User: What surface of the target does the binder cover?

Expert: It covers a patch of strands and adjoining loops on the DUF6265 domain-containing protein from Parvularcula marina, where aromatic and aliphatic side chains lie among acidic ones. All structures and binding effects here are computed, not measured.

User: These are the sequences, with a 65-residue minibinder as the first parent sequence.

Target: MGAGAMLMSSAFAQNKSTEWSLDELAWLEGCWEGPAFDGFAKECWVTGPGGHMTGLLQLEEEGKIVFTEIFHLADFEEGPSLRVKHFNADMTSWEEKDGFHAFKLQRTEPGLGVFSGLTLRLEEDGRQTIELVLTNNEGERWTEAIVYERVSGPAK

Starting binder: MLIHSMDKKGYRVELWRLPGGIIEVRVSDLKDPSKKASVKFKEAQFLPLHLQKSARELIEEVKKQ

Modelled complex:
């Protein structure tokens, strides 16, 4: 490195800030449950290669499955996101064959995932808070929150 | 195309996919189906919480008919 001796290399900072790391979302693994609006939800996550996580949600109201969701959280070719498809109890889907909803991952911190319109937070007491930003056709926006407790298993 | 249906307290709540990337939430009174209301959303922005919130609001609207 001639004129770019050590001083020039420091001016061209070789480190890049990363706003996210999927490892900071590993706390999602396992099962969670809690009230979700008019019903009760159970949600479970498993870990896979490269930080890819897969999850499912079951929503129950009045003793019936209202719908289920399947999640993939990964660094996809177009960037990191949480993808969701919705299903009825008979396995018919809400989205078309190739359709899904996605929340683009914007930032992570220990115990925090910030997505476009969605925030996942691990609280100090071990509960999970999910915040969703909703928009109606008139452009009004508001936030809804769902609070889960981790499903307890045998300690160890 | 009908993609989801449930009954709540005497009302039918339905979710329909329409041409042009539109989701419609439809509510009708089970005892008098002429009493009905609906609202549309862009499918790309539609979440289950929209279904729950709009169903509540539409049921109240149908009650006033």
């Amino acid at each position: 490195m001639g004129a770019g001796a050590m001083l020039m290399s420091s001016a061209f900072a070789q480190n890049k800030s990363t706003e996210w790391s999927l490892d900071e979302l590993a706390w999602l693994e396992g099962c969670w449950e809690g009230p979700a609006f008019d019903g009760f939800a159970k949600e479970c996550w498993v870990t896979g290669p490269g930080g890819h996580m897969t999850g499912l949600l079951q929503l129950e109201e009045e003793g019936k499955i209202v719908f289920t969701e399947i999640f993939h959280l990964a660094d996809f070719e177009e960037g990191p996101s949480l993808r969701v498809k919705h299903f009825n109890a008979d396995m018919t889907s809400w989205e078309e064959k190739d359709g899904f909803h996605a929340f683009k991952l914007q930032r992570t911190e220990p115990g925090l995932g910030v997505f476009s319109g969605l925030t996942l937070r691990l609280e100090e007491d071990g509960r999970q808070t999910i915040e969703l930003v909703l928009t109606n056709n008139e452009g009004e926006r508001w936030t809804e929150a769902i609070v889960y407790e981790r499903v307890s298993g045998p300690a160890k | 195309m009908l993609i989801h249906s449930m009954d709540k307290k005497g009302y039918r709540v339905e979710l329909w996919r329409l041409p042009g990337g539109i989701i419609e939430v439809r509510v009708s009174d089970l005892k008098d189906p002429s009493k009905k209301a609906s609202v549309k959303f862009k499918e790309a922005q539609f979440l289950p919480l929209h279904l729950q919130k709009s169903a509540r609001e539409l049921i109240e609207e149908v009650k006033k008919q």

If the binder acquires Ala44 to Ser, which way does binding move?

Expert: Probably nowhere; the prediction stays flat. The backbone of this loop alanine hydrogen-bonds to the target's His101, while serine makes no lasting contact. That bond appears dispensable, and the parent sequence stays.

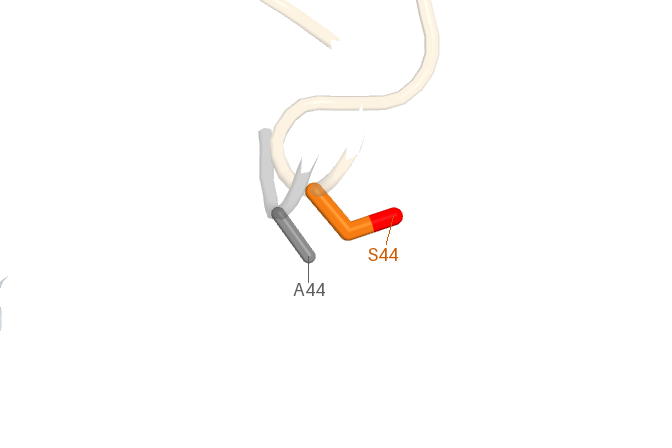
Ala44 to Ser, with the old side chain gray and the new one orange; target residues, blue in close-ups, are too distant to appear here. Here and below, any dashes link polar atoms that lie close in one sampled model; the text goes by what most predictions agree on, which may be fewer bonds.

User: Is the binder's Met6 to Phe mutant an improvement?

Expert: No, it is predicted to be a large step backward. Either side chain, on the first strand, rests against the target's Val66. Elsewhere in the binder, His4 adds contact with the target's Asn88 and Ala44 loses its hydrogen bond. These shifts don't explain so large a drop.

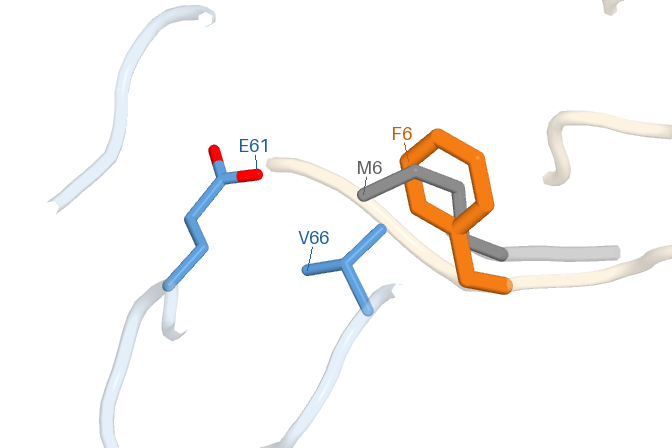
Met6 to Phe, beside the target's Glu61 and Val66.

User: What happens with Gln52 to Met in the binder?

Expert: Binding likely stays put. This helix glutamine lies against the target's Phe37, and methionine also reaches Phe67. Meanwhile the binder's Met6 and Ala44 lose their contacts, which may offset the added hydrophobic contact. The mutation is not kept.

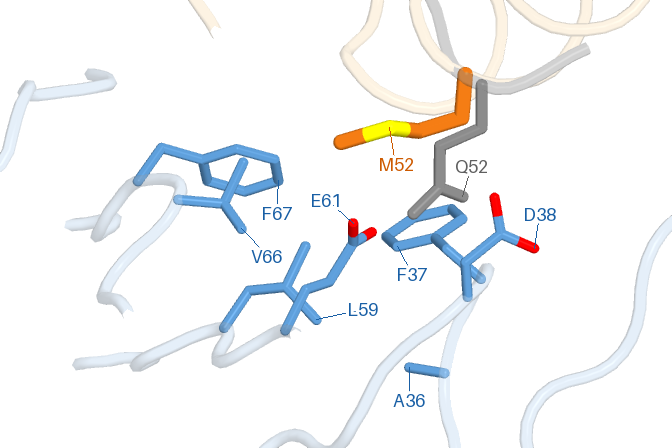
Gln52 to Met, among target residues including Phe37 and Phe67.

User: Are the binder mutations Phe41 to Tyr and Lys53 to Arg neutral together?

Expert: No, they are predicted to be beneficial, and this mutant becomes the parent sequence. On the fourth strand, phenylalanine only grazes the target's Asn137, whereas tyrosine settles against Asn136. In the helix, arginine lies against the target's Trp142 as lysine does, while the binder's Met6 leaves the target's Val66. Tyrosine's hydroxyl suits polar surroundings and arginine's flat, charged end suits an aromatic ring, but neither mutation can be credited alone.

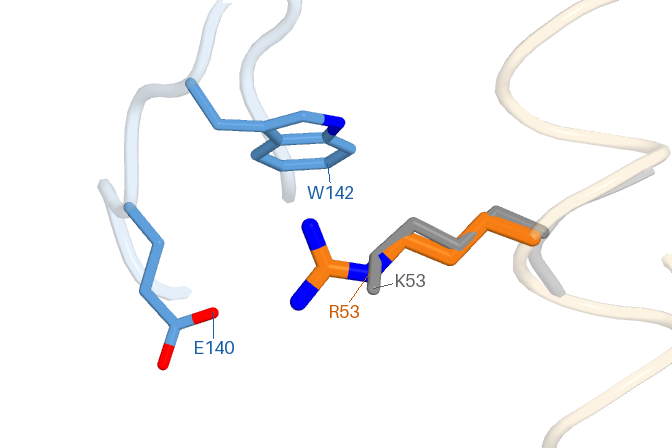
Lys53 to Arg, with the target's Glu140 and Trp142.

User: Briefly: the binder's Lys40 to Ala and binding?

Expert: No predicted effect. The backbone hydrogen bond from this strand position to the target's Asn137 fades to a faint contact, and the binder's Lys9 gains a salt bridge to the target's Glu62. The lysine side chain seems to contribute little, though it stays in the parent sequence.

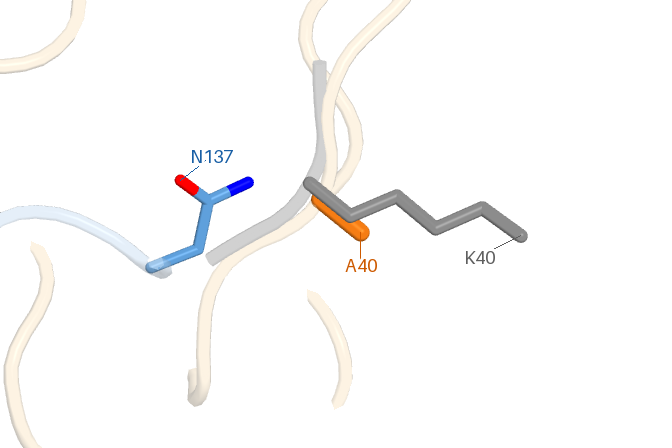
Lys40 to Ala, near the target's Asn137.

User: Suppose the binder takes both Lys8 to His and Leu47 to Trp. Which way does binding go?

Expert: Sharply downward, most likely. Lys8, on the first strand, forms salt bridges with the target's Asp38 and Glu61. Histidine, usually uncharged, touches both and hydrogen-bonds to Glu61, but loses the bridges. Loop residue Leu47 meets the target's Phe103 and Leu134, while tryptophan keeps only Phe103. The binder's Tyr41 and Pro48 also part from the target's Asn136 and Trp94, respectively. Lost charge pairing, excess bulk or both could be responsible.

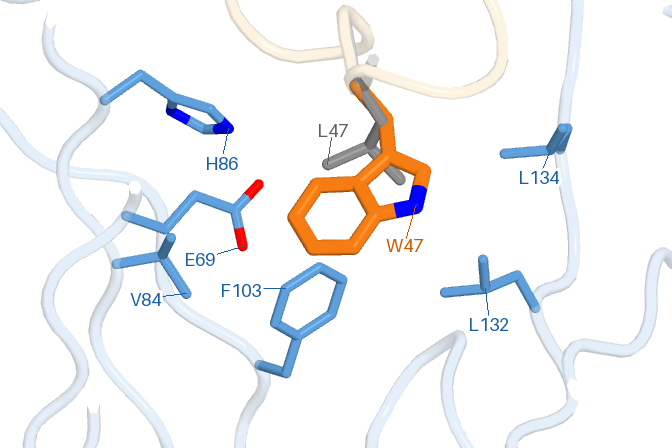
Leu47 to Trp, among target residues including His86, Phe103 and Leu134.

User: Does Phe46 to Trp in the binder improve on the parent sequence?

Expert: No, the prediction is a step backward. This loop position trades a backbone hydrogen bond to the target's His101 for packing against it. Despite some new contacts elsewhere, the binder's Leu47 loses the target's Phe103 and Leu134, and the binder's Pro48 loses Phe67. The larger ring may unseat its neighbors.

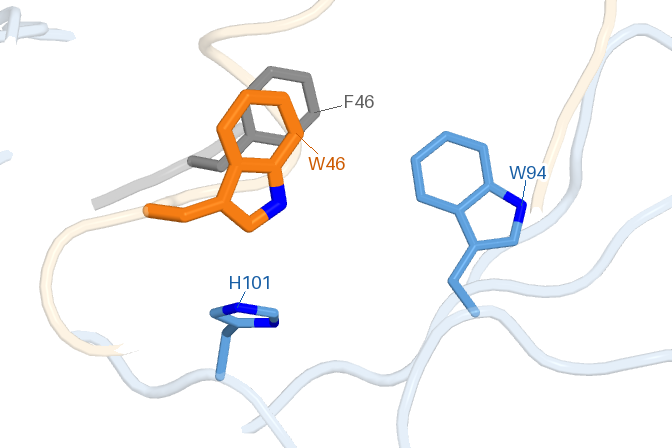
Phe46 to Trp, with the target's Trp94 and His101.

User: What becomes of binding when the binder's Gln52 changes to Ser?

Expert: It is expected to hold steady, so Gln52 stays. In the current parent sequence, glutamine both touches the target's Phe37 and hydrogen-bonds to its backbone. The shorter serine keeps only the touch, while the binder's Arg53 gains a salt bridge to the target's Glu144, perhaps compensating.

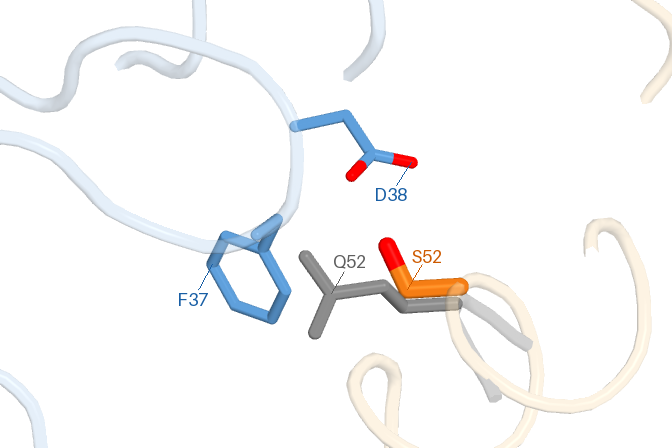
Gln52 to Ser, beside the target's Phe37 and Asp38.

User: Is the binder's Leu47 to Asn a neutral change?

Expert: No, it is predicted to be detrimental. Asparagine retains the target's Phe103 but gives up Leu134, and the binder's Tyr41 and Pro48 lose the target's Asn136 and Phe67, respectively. A polar amide is probably a poor substitute for leucine against this hydrophobic patch.

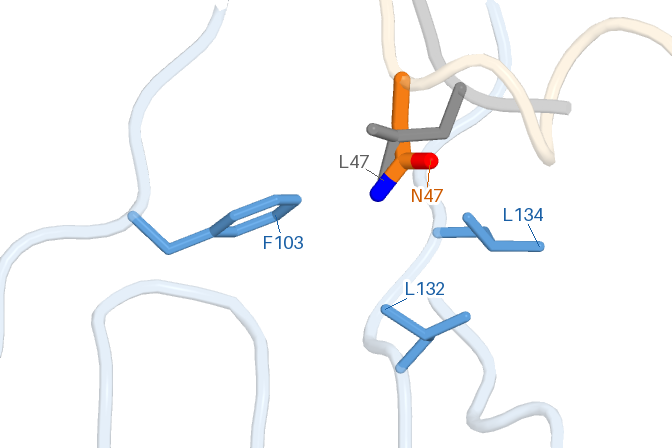
Leu47 to Asn, facing the target's Phe103, Leu132 and Leu134.

User: In short, what does Lys40 to Glu in the binder do?

Expert: Nothing appreciable in the prediction, so it is not adopted. The hydrogen bond to the target's Asn137 survives, and the binder's Gln52 picks up contact with the target's Asp38. Because that bond uses the binder's backbone, it plausibly tolerates the reversed charge.

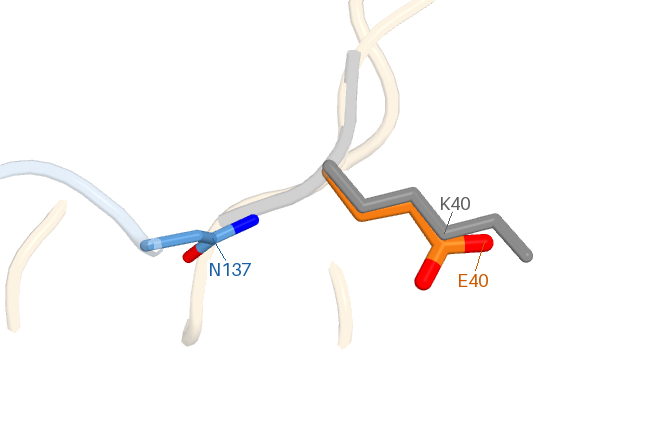
Lys40 to Glu, near the target's Asn137.

User: If the binder acquires Leu49 to Phe, where does binding move?

Expert: Upward, most likely, and the mutation is carried forward. Early in the helix, leucine sits among the target's Phe37, Leu132, Leu134 and Glu144. Phenylalanine keeps them all and extends to Ile146, suggesting that it fills this mostly hydrophobic pocket more completely.

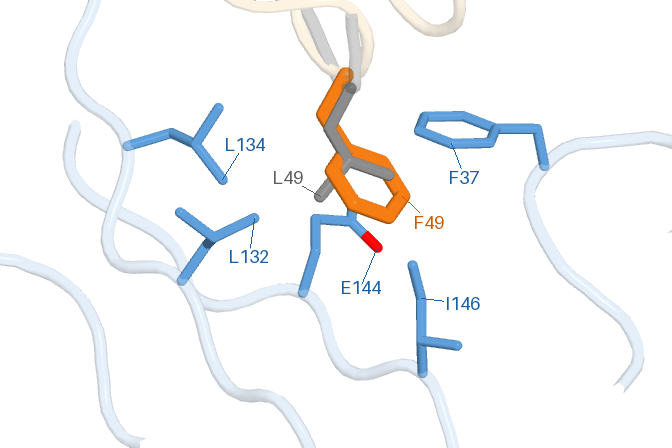
Leu49 to Phe, among the target's Phe37, Leu132, Leu134, Glu144 and Ile146.

User: Is a binder with His4 to Phe and Phe49 to Ala an improvement?

Expert: No, it is computed to be a step backward. On the first strand, phenylalanine preserves His4's contacts with the target's Val66 and Trp94, but its side chain cannot hydrogen-bond to Asn88. Alanine at 49 still meets the target's Phe37 and Leu134 but falls short of Leu132, Glu144 and Ile146. An underfilled pocket fits the earlier result there, although the lost hydrogen bond may matter too.

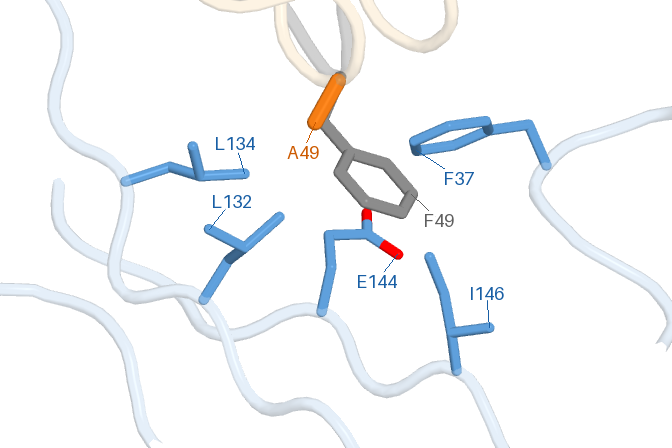
Phe49 to Ala, with the target's Phe37, Leu132, Leu134, Glu144 and Ile146.

User: What happens in the binder's Ala44 to Asn mutant?

Expert: Binding likely stays where it is, and alanine remains. Here both residues merely brush the target's His101. Taken with the serine result, this suggests that the side chain has little role at the interface.

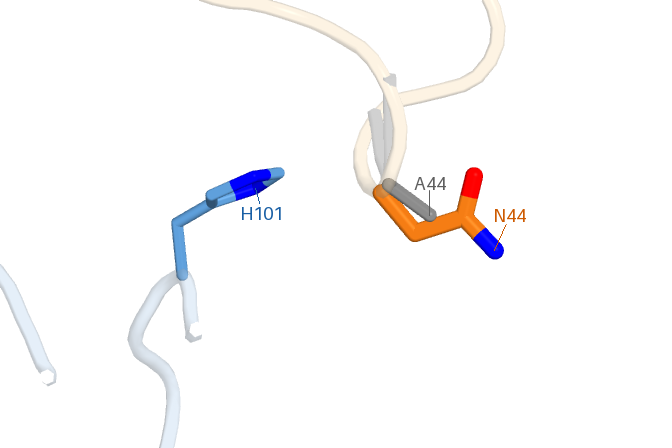
Ala44 to Asn, near the target's His101.

User: Is Gln52 to Tyr in the binder neutral for binding?

Expert: No, it is predicted to be beneficial, and it joins the parent sequence. Tyrosine keeps glutamine's contact with the target's Phe37, extends to Asp38 and Glu61, and hydrogen-bonds to Glu61. The gain comes despite the binder's Arg56 losing a salt bridge to the target's Asp38. A long ring with a polar tip seems to suit this aromatic and acidic corner, a combination neither methionine nor serine offers.

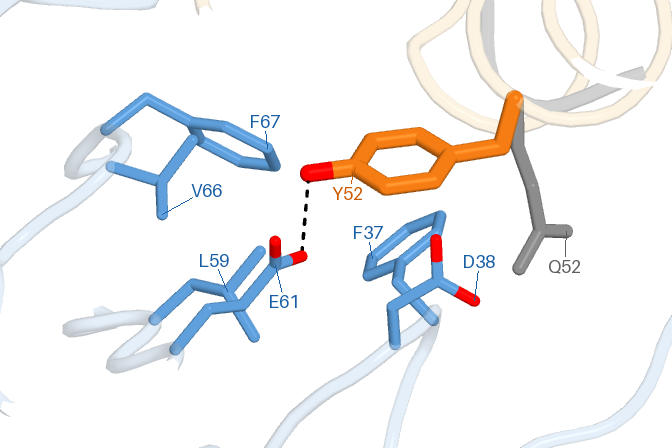
Gln52 to Tyr, among target residues including Phe37, Asp38 and Glu61.

User: Briefly, how about the binder's Leu47 to Ile?

Expert: No effect is expected, and leucine stays. Leucine now touches the target's His101, Phe103 and Leu134, and isoleucine loses only Phe103. Backbone bonding to His101 shifts from the binder's Glu43 and Phe46 to Ala44. Unlike asparagine and tryptophan, isoleucine holds on to the target's Leu134, which may be the more important contact.

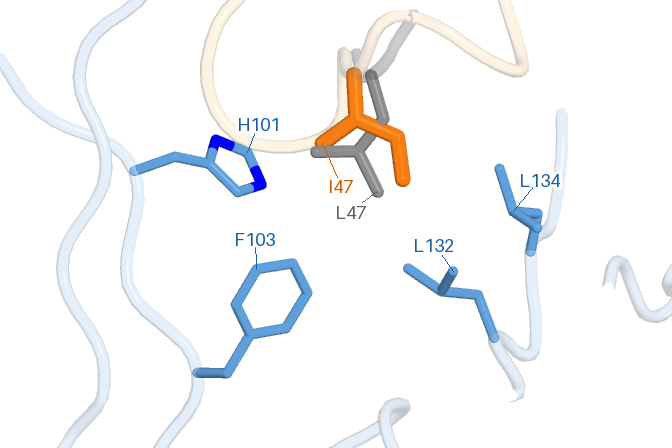
Leu47 to Ile, with the target's His101, Phe103, Leu132 and Leu134.

User: If the current parent sequence acquires Lys40 to Glu, which way does binding move?

Expert: Again, probably nowhere. The backbone hydrogen bond to the target's Asn137 persists with either charge, and lysine is retained.

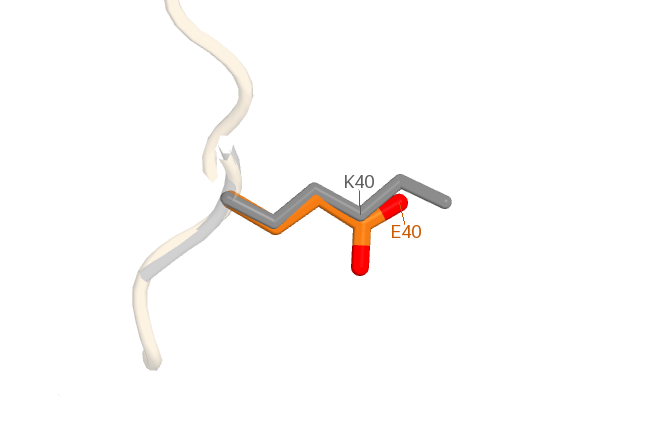
Lys40 to Glu, with no target residue near enough to be drawn.

User: Which design comes out best overall?

Expert: The one carrying Phe41 to Tyr, Leu49 to Phe, Gln52 to Tyr and Lys53 to Arg. It is predicted to bind far better than the starting binder, with a confidently modelled interface.

Final binder: MLIHSMDKKGYRVELWRLPGGIIEVRVSDLKDPSKKASVKYKEAQFLPFHLYRSARELIEEVKKQ

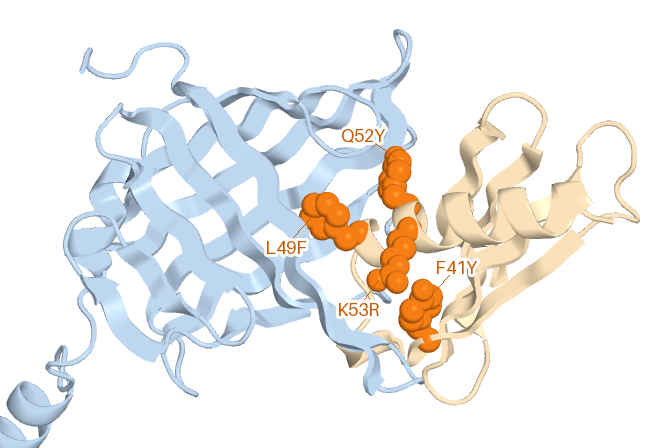
The whole final complex, with the target pale blue, the binder pale orange and side chains that differ from the start as orange spheres.

User: What does this target want from a binder?

Expert: The predictions favor a helix and preceding loop that fit its hydrophobic patch closely. In the binder, that means leucine or isoleucine at 47 against the target's Leu134, phenylalanine at 49 reaching Ile146, and tyrosine at 52 spanning Phe37 and Glu61. Tyr41 and Arg53 are favored as a pair, with the arginine ending up against the target's Trp142 and salt-bridged to Glu140.

The binder's Ile3, Leu15, Arg17 and Pro48 gather around the target's Trp94, and the binder's His50 meets the target's Leu134 and Trp142, though none of these binder positions is varied. Keeping the binder's His4 for hydrogen bonding and Lys8 for its positive charge looks prudent, but each is changed only alongside another mutation. Binder positions 40 and 44 tolerate the substitutions tried.

The predictions disfavor phenylalanine at binder position 6, tryptophan at 46 and asparagine at 47, and, less certainly, tryptophan at 47 and alanine at 49. Added bulk appears to pay where it reaches new target surface without unseating the neighboring hydrophobic contacts.